Side-chain swaps in a minibinder against invasion protein IalB

The surface that the binder covered on IalB, an invasion protein from Hyphomicrobiales, was made mostly of β-strands, with a few loop residues between them. It offered a mixture of aliphatic, aromatic and charged side chains. The binder was a 64-residue miniprotein of helices, strands and loops. All structures and effects on binding described here came from calculation, and none from experiment.

Target sequence: MRMKFTAALLALFSTALAPFQANAQLSLTGVVRSQHGGWAVVCDTPAGAPGEQCILRQSFLAADRPEMGLTIVAIKTTDGKAKLLRVIAPLGVLLYVPLDGGKNWLGGLSLTIDGNNLGKVPFVRCFNDGCYAEVPLDSTVRIAGKDVMLEDALSNGKRAIFAVFDTVDAEKAGVGFDVDLTGFGEGFKALQ

Starting binder sequence: MVEMTKMTLEEYKELLKSLSEEERESLPIFGIDVDDDNVSGYYVIRIKMEDGKNYYFVYAIPKK

Here is the predicted structure of the unmutated complex.
Amino acid sequence: MRMKFTAALLALFSTALAPFQANAQLSLTGVVRSQHGGWAVVCDTPAGAPGEQCILRQSFLAADRPEMGLTIVAIKTTDGKAKLLRVIAPLGVLLYVPLDGGKNWLGGLSLTIDGNNLGKVPFVRCFNDGCYAEVPLDSTVRIAGKDVMLEDALSNGKRAIFAVFDTVDAEKAGVGFDVDLTGFGEGFKALQ
Amino acid sequence: MVEMTKMTLEEYKELLKSLSEEERESLPIFGIDVDDDNVSGYYVIRIKMEDGKNYYFVYAIPKK
Repeated sequence: MRMKFTAALLALFSTALAPFQANAQLSLTGVVRSQHGGWAVVCDTPAGAPGEQCILRQSFLAADRPEMGLTIVAIKTTDGKAKLLRVIAPLGVLLYVPLDGGKNWLGGLSLTIDGNNLGKVPFVRCFNDGCYAEVPLDSTVRIAGKDVMLEDALSNGKRAIFAVFDTVDAEKAGVGFDVDLTGFGEGFKALQ
Repeated sequence: MVEMTKMTLEEYKELLKSLSEEERESLPIFGIDVDDDNVSGYYVIRIKMEDGKNYYFVYAIPKK
């Protein structure tokens, strides 16, 4: 186990993250309730949870780096007010390396949907199952010249590329994951 | 230390007033080329690094 969290970044994990930790365990141990293309609805009742919790999940291997896996999870919070895309990458990816006082930065997760570059998001914390990047699904993105919600871009899209970076060498390409979005919309609607 | 806050447009404007000029110039927004006229608010992530500096990352929330 690589518990190499920086103390400054992990100070917020102490008590306020109990629901977050329950969702991380669900991605590892849940039972598949339904399958929607490559996307599985996975459910479990973690200890201390008020009831059954479900996530939408798919895992991928990099095309040219099969030892690297990526897990993509879509969740709804228990109050139904927040919807998140969570990406779990292997320990060792660059999280967020600010340059020029934050005017530029290295690392993170790059997202392209059907050829539309949506930009990068940081990985902000690591647990025993990997490093996490989270994007609100009601975030606005631009697809074919139109502003849409990320949830809709994923639900109506065909293919995405998720890329991570494991080196500071700006000339090296990231590690890309080819993601078939078939079934994402159906599966996400099936979440409670 | 990482905190995420959902902000209205007014709350975001107050955040910007509280930031240094350097911090305001460095705010990355997810969703390249998103039209500001279609935004109702922002999710704001604050990342406090070991050097003591705060870095901000921002997601735009659409109008309904």

At each step a script made one or two swaps in the incumbent, meaning the best design so far, and the variant was compared with that incumbent. Swaps always refer to binder positions.

The first step, P28S, was predicted to be helpful. This loop residue only grazed the target's Trp105, whether as proline or serine. Elsewhere, binder Met1 gained a backbone hydrogen bond to target Arg125 and binder Met4 settled against target Glu134, while binder Ile47 left target Tyr96. Removing the proline ring may have let the loop relax, though the local contact did not explain the gain. Ser28 was carried forward.

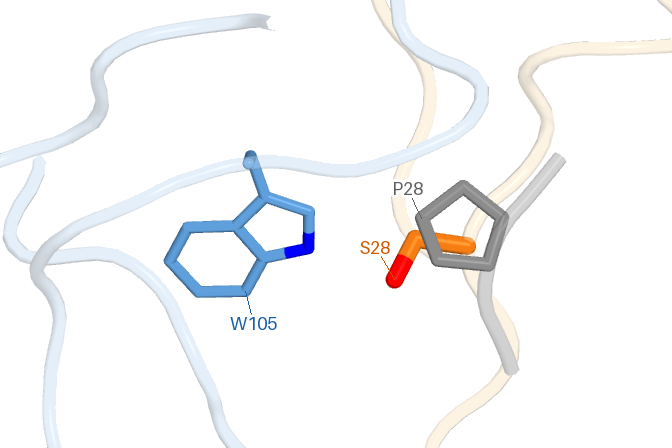
P28S beside target Trp105, with the old side chain in gray, the new one in orange and the target residue in blue. Dashes in these pictures mark polar contacts in a single prediction; the text counts only contacts that most of the models share.

D33Q was predicted to be severely damaging. In the incumbent, loop residue Asp33 made only glancing contact with target Arg142, and with glutamine the binder could not be placed reliably. The negative charge may have complemented the arginine, or the short side chain may have shaped the loop, but so light a contact left the cause uncertain. Asp33 stayed.

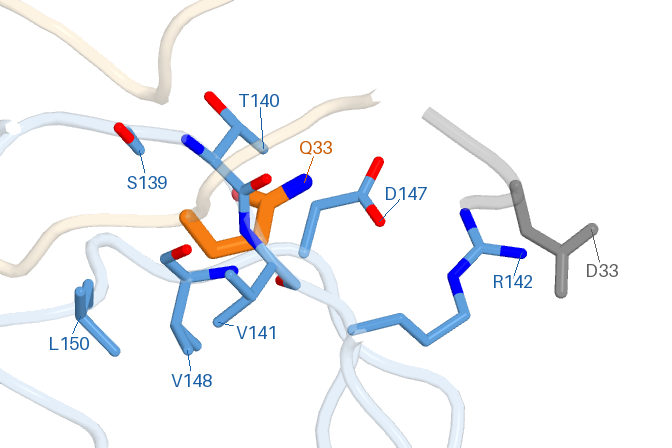
D33Q laid onto the incumbent's pose, near target Thr140, Arg142 and Asp147.

V2T, near the binder's N-terminus, was predicted to be very harmful. Val2 had rested against target Val124 and Arg125, whereas the variant had no dependable binding position. Threonine has nearly the shape of valine but trades a methyl for a hydroxyl, which suggested that this contact needed a nonpolar surface. The swap was dropped.

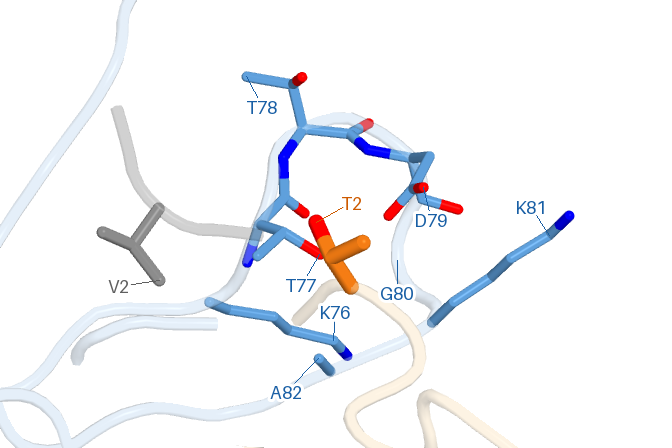
V2T superposed on the incumbent's pose, with target residues Lys76 through Ala82.

The next step paired D33A with A60V and was predicted to be highly damaging. Binder Asp33 had brushed target Arg142, and Ala60, on the binder's third strand, had been hydrogen-bonded backbone to backbone with target Thr140. No trustworthy complex emerged, and the incumbent stood. A branched valine might have crowded the backbone pairing, but Asp33 had already proved sensitive alone, so the blame could not be assigned.

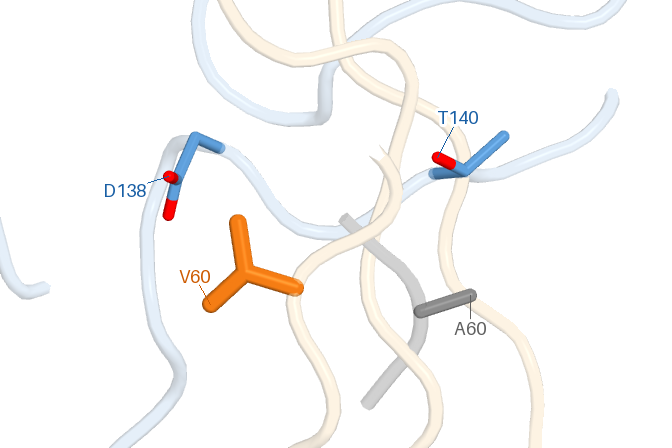
A60V laid onto the incumbent's pose, beside target Asp138 and Thr140.

Great harm was predicted for F57L. Phe57, also on the binder's third strand, had lain against target Tyr96, Trp105 and Pro122, and with leucine the binder's placement became uncertain. Leucine is hydrophobic too, but it is smaller and has no flat face, so this cluster of target rings probably favored an aromatic partner. Phe57 was retained.

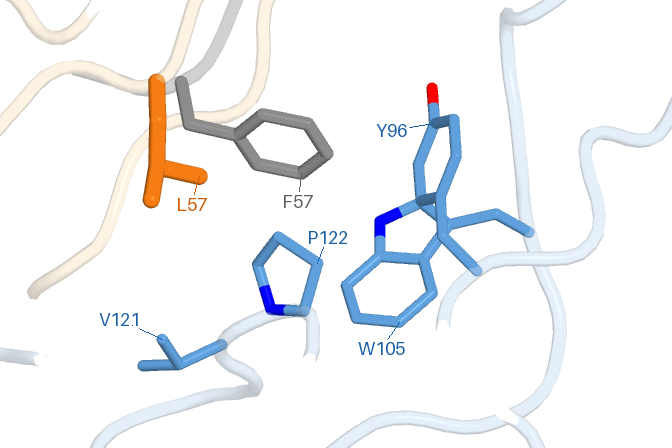
F57L among target Tyr96, Trp105, Val121 and Pro122.

On the binder's second strand, Y43T was predicted to be strongly damaging. Tyr43 had done two jobs, covering target Pro136 and Asp138 and forming a hydrogen bond to that aspartate. The variant found no convincing fit and was discarded. Threonine kept a hydroxyl, but presumably had neither the reach to make the bond nor the area to cover the proline.

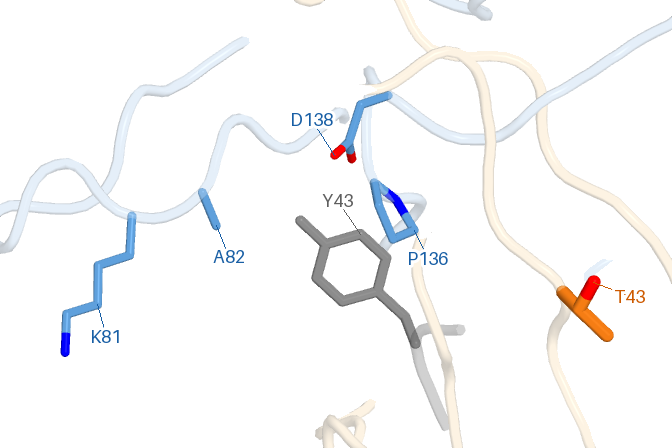
Y43T overlaid on the incumbent's pose, with target Lys81, Ala82, Pro136 and Asp138.

F30R was predicted to be very harmful. From a binder loop, Phe30 had reached into a largely nonpolar patch formed by target Leu118, Gly119, Val121, Val135, Ser139 and Val141. Arginine left the binder without a well-defined position, plausibly because a charged group is costly to bury among leucine and valine side chains. The incumbent was unchanged.

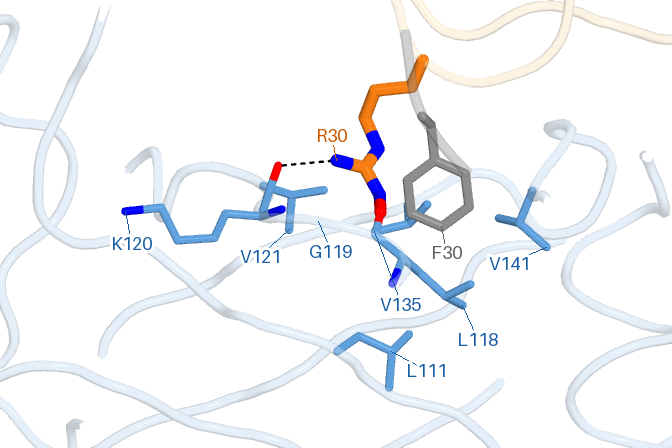
F30R with target residues including Leu118, Val121, Val135 and Val141.

Together, E25D and I32M were predicted to be tolerated, with no real gain or loss. Glu25, on the binder's second helix, had formed a salt bridge with target Lys103; the shorter aspartate still touched the lysine but lost the bridge. At binder loop position 32, methionine skimmed target Arg142 just as isoleucine had. The salt bridge therefore looked dispensable, unless the swaps offset each other. Neither was kept.

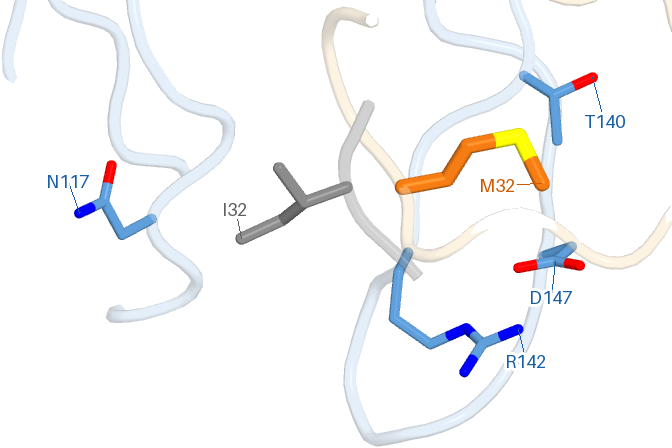
I32M near target Asn117, Thr140, Arg142 and Asp147.

The loop swap G31Y was predicted to be severely damaging. Binder Gly31 had made a main-chain hydrogen bond with the backbone of target Leu118, and the tyrosine variant could not be positioned with any certainty. Glycine permits close approaches and backbone angles that other residues resist, and a bulky ring may have denied the loop either. Gly31 remained.

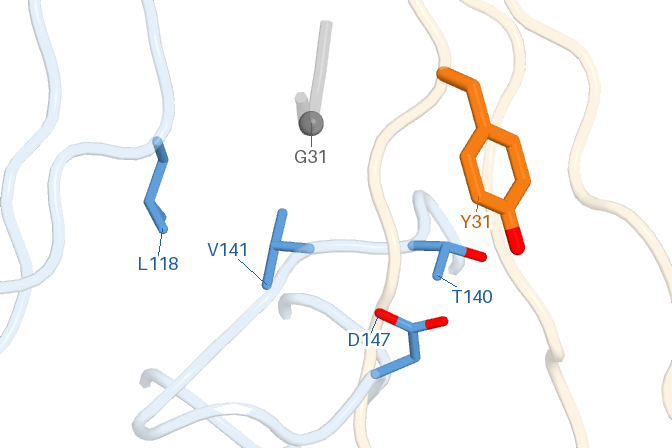
G31Y laid onto the incumbent's pose, with target Leu118, Thr140, Val141 and Asp147.

F30Y was predicted to be highly harmful. Binder Phe30 had nestled against the patch around target Leu118, Val121, Val135 and Val141, and one added hydroxyl was enough to leave no reliable complex. Taken with the arginine result, this suggested a snug site with little tolerance for extra length or polarity. The swap was rejected.

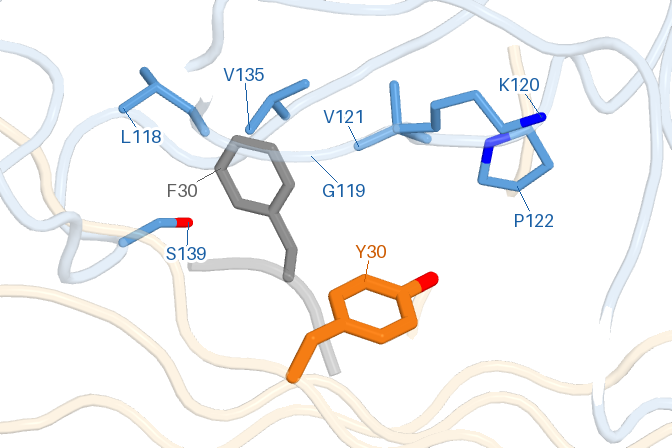
F30Y superposed on the incumbent's pose, near target Leu118, Val121, Val135 and Ser139.

I32K was predicted to be advantageous. Binder Ile32 had only brushed target Arg142, and lysine held no persistent contact at this stage. Further along the loop, however, binder Val34 now leaned on target Val141 and Asp147, and binder Asp35 gained a backbone hydrogen bond to that aspartate. A charged side chain may have suited a probably exposed position better than isoleucine or methionine, letting its neighbors settle. This variant became the incumbent.

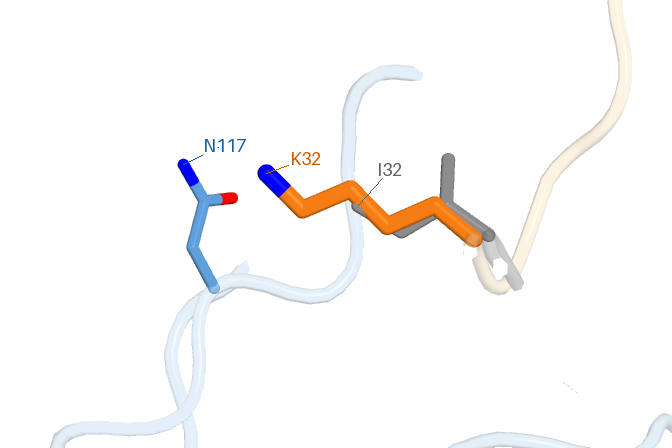
I32K next to target Asn117.

A step combining I29A and Y59F was predicted to be helpful. Binder loop position 29 had no lasting contact with the target before or after. On the third strand, Phe59 kept the tyrosine's contacts with target Val121, Val135 and Pro136 and added Ser139. Binder Ile47 regained target Tyr96, binder Phe57 exchanged that tyrosine for target Val121, and binder Val34 lost target Asp147. Shedding a hydroxyl may have suited this nonpolar surface, but neither swap was tested alone. Both were carried forward.

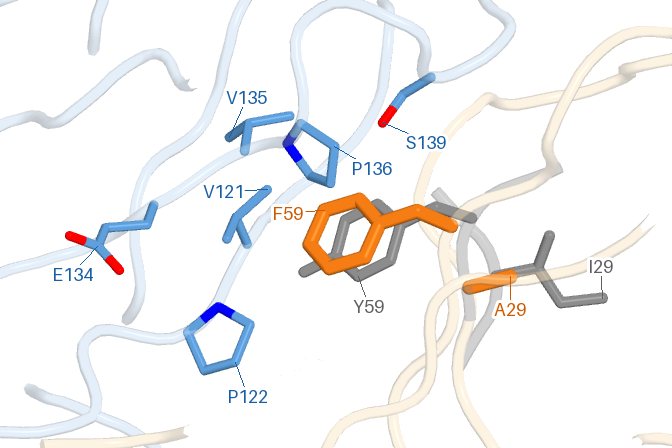
Y59F and I29A, with target residues including Val121, Val135, Pro136 and Ser139.

M1Q was predicted to be harmless, leaving the design about level with the incumbent. Binder Met1 had by then been lying against target Phe20, away from the main site, and glutamine found no stable partner. Binder Val34 picked up target Asp147, and binder Phe57 picked up target Lys120. The terminal methionine seemed to contribute little, but with no gain from the swap it stayed.

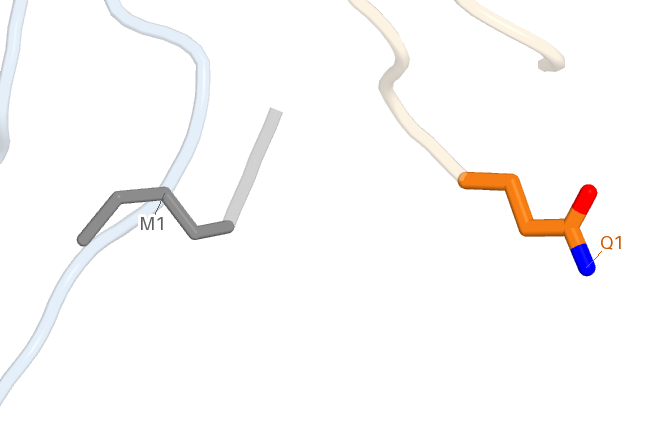
M1Q with the old binder laid onto the new pose and no target residue near enough to draw.

The pair E3Y and F59K was predicted to be very damaging. Glu3, in the binder's opening loop, had scarcely reached target Ala16, while binder Phe59 had covered target Val121, Val135, Pro136 and Ser139. The variant had no credible placement and was set aside. A lysine on that hydrophobic surface was the likelier cause, although the step did not separate the swaps.

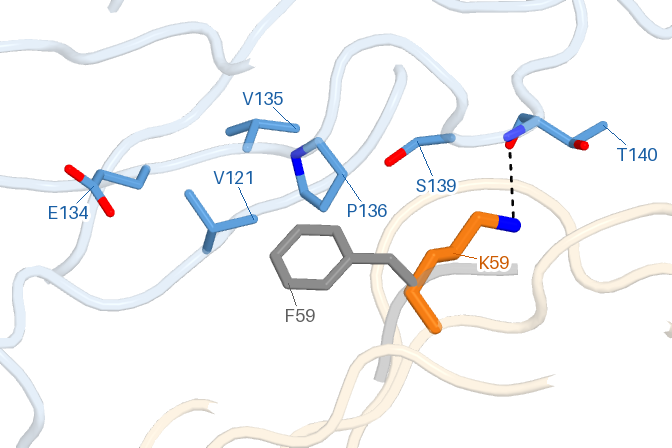
F59K with target residues including Val121, Glu134, Val135 and Pro136.

V34M with A60H was predicted to be severely harmful. Binder Val34 had sat against target Thr140 and Val141, and binder Ala60 had paired with the backbone of the same threonine. With both enlarged, the binding arrangement was no longer well defined. Crowding around target Thr140 was a reasonable inference, though either swap could have been responsible. Neither was adopted.

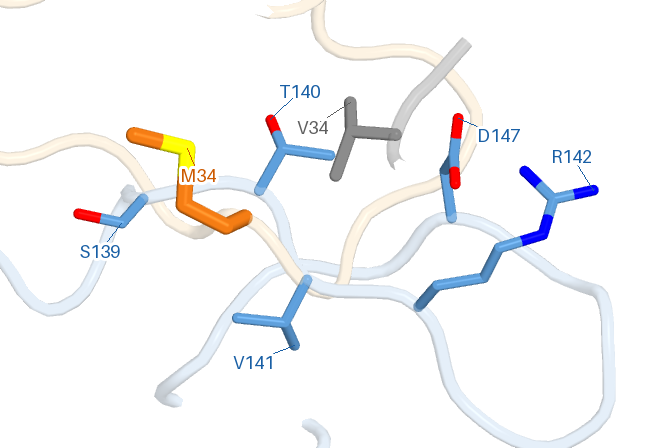
V34M overlaid on the incumbent's pose, near target Thr140, Val141, Arg142 and Asp147.

On the binder's second helix, S26Y was predicted to be tolerated, making little difference overall. Serine had touched target Gly102, and tyrosine reached target Pro98 as well. The binder shifted, however: its Glu25 lost both packing and the salt bridge with target Lys103, and its Met49 came away from target Pro98. Gains and losses may have canceled, and the incumbent kept Ser26.

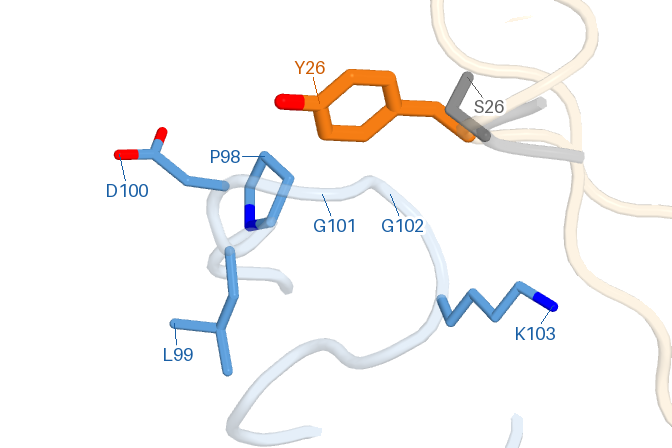
S26Y alongside target residues Pro98 through Lys103.

P62M, on the binder's third strand, was predicted to be advantageous. Proline had rested only on target Met149. Methionine lay against target Thr140, Asp147, Val148 and Met149, formed a backbone-to-backbone hydrogen bond with target Asp138 and made a backbone hydrogen bond to target Thr140. The binder moved on the surface, and its Asn38 gained packing against target Asp147. Proline lacks a backbone NH and fits poorly in strands, so the swap probably extended the strand pairing while supplying a longer nonpolar side chain. Met62 entered the incumbent.

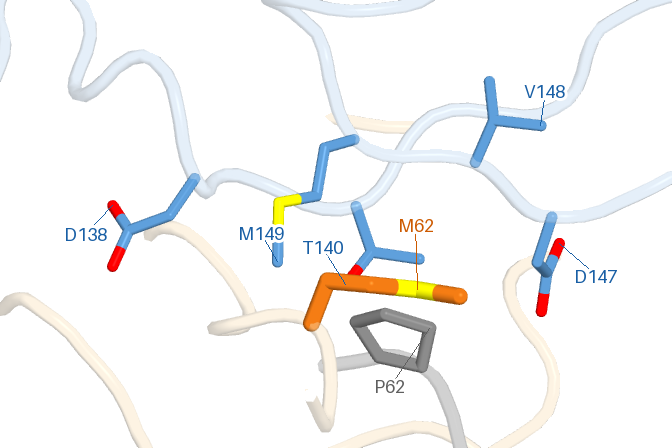
P62M with target Asp138, Thr140, Asp147, Val148 and Met149.

V34T was predicted to be harmless but brought no benefit. In this incumbent, binder Val34 touched only target Thr140. Threonine also reached target Val141, Arg142 and Asp147, and binder Lys32 gained a main-chain hydrogen bond with target Leu118. These partly polar surroundings apparently accepted a hydroxyl, yet the extra contacts did not improve the prediction. Val34 was kept.

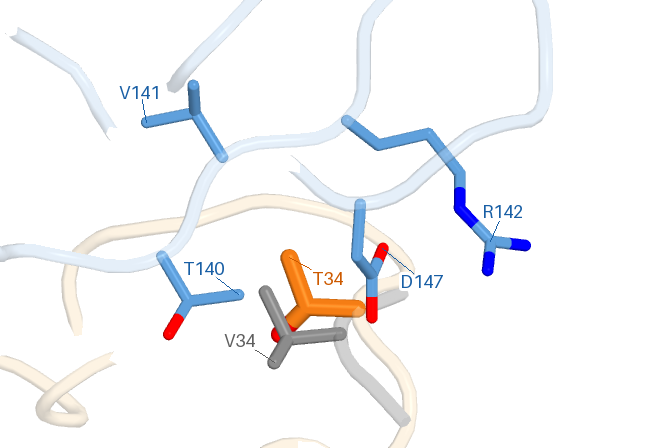
V34T beside target Thr140, Val141, Arg142 and Asp147.

The best design overall was the one produced by the P62M step, carrying P28S, I29A, I32K, Y59F and P62M. Together these swaps were predicted to be highly advantageous relative to the start, and the interface was modelled with confidence.

Final binder sequence: MVEMTKMTLEEYKELLKSLSEEERESLSAFGKDVDDDNVSGYYVIRIKMEDGKNYYFVFAIMKK

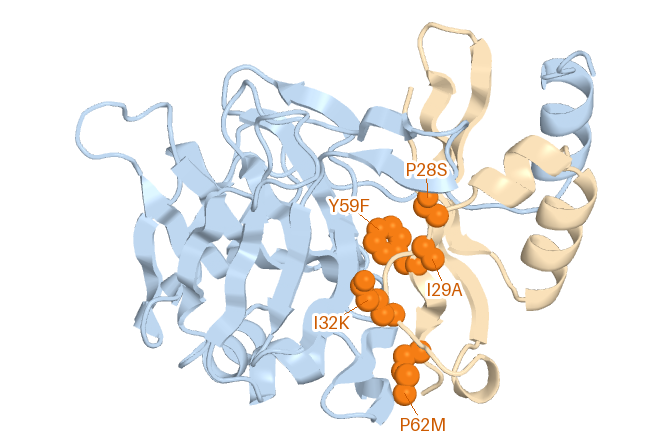
The whole final complex, with the target in pale blue, the binder in pale orange and the side chains that differ from the start as orange spheres.

Against this surface of IalB, the predictions favored a binder whose interface was carried by aromatic rings. They favored phenylalanine at binder position 30, against target Leu118, Val121, Val135 and Val141, and at 57, against target Trp105 and Pro122. Binder position 43 did better with a tyrosine that could cover target Pro136 and bond to target Asp138. The favored designs also had a ring at binder position 59, although phenylalanine's edge over tyrosine was seen only alongside I29A.

Around those rings, the predictions favored backbone hydrogen bonds, from binder Gly31 to target Leu118, from binder Ala60 to target Thr140, and from binder Met62 to target Asp138. Elsewhere on the binder they preferred nonpolar valine at 2, serine over proline at 28, lysine at 32 and aspartate at 33, while positions 1, 25, 26 and 34 each accepted an alternative. They disfavored added polarity at 2 or 30, loss of the ring at 43 or 57, and bulk at 31. On the weaker evidence of paired swaps, they also disfavored a charge at 59 and larger side chains at 60.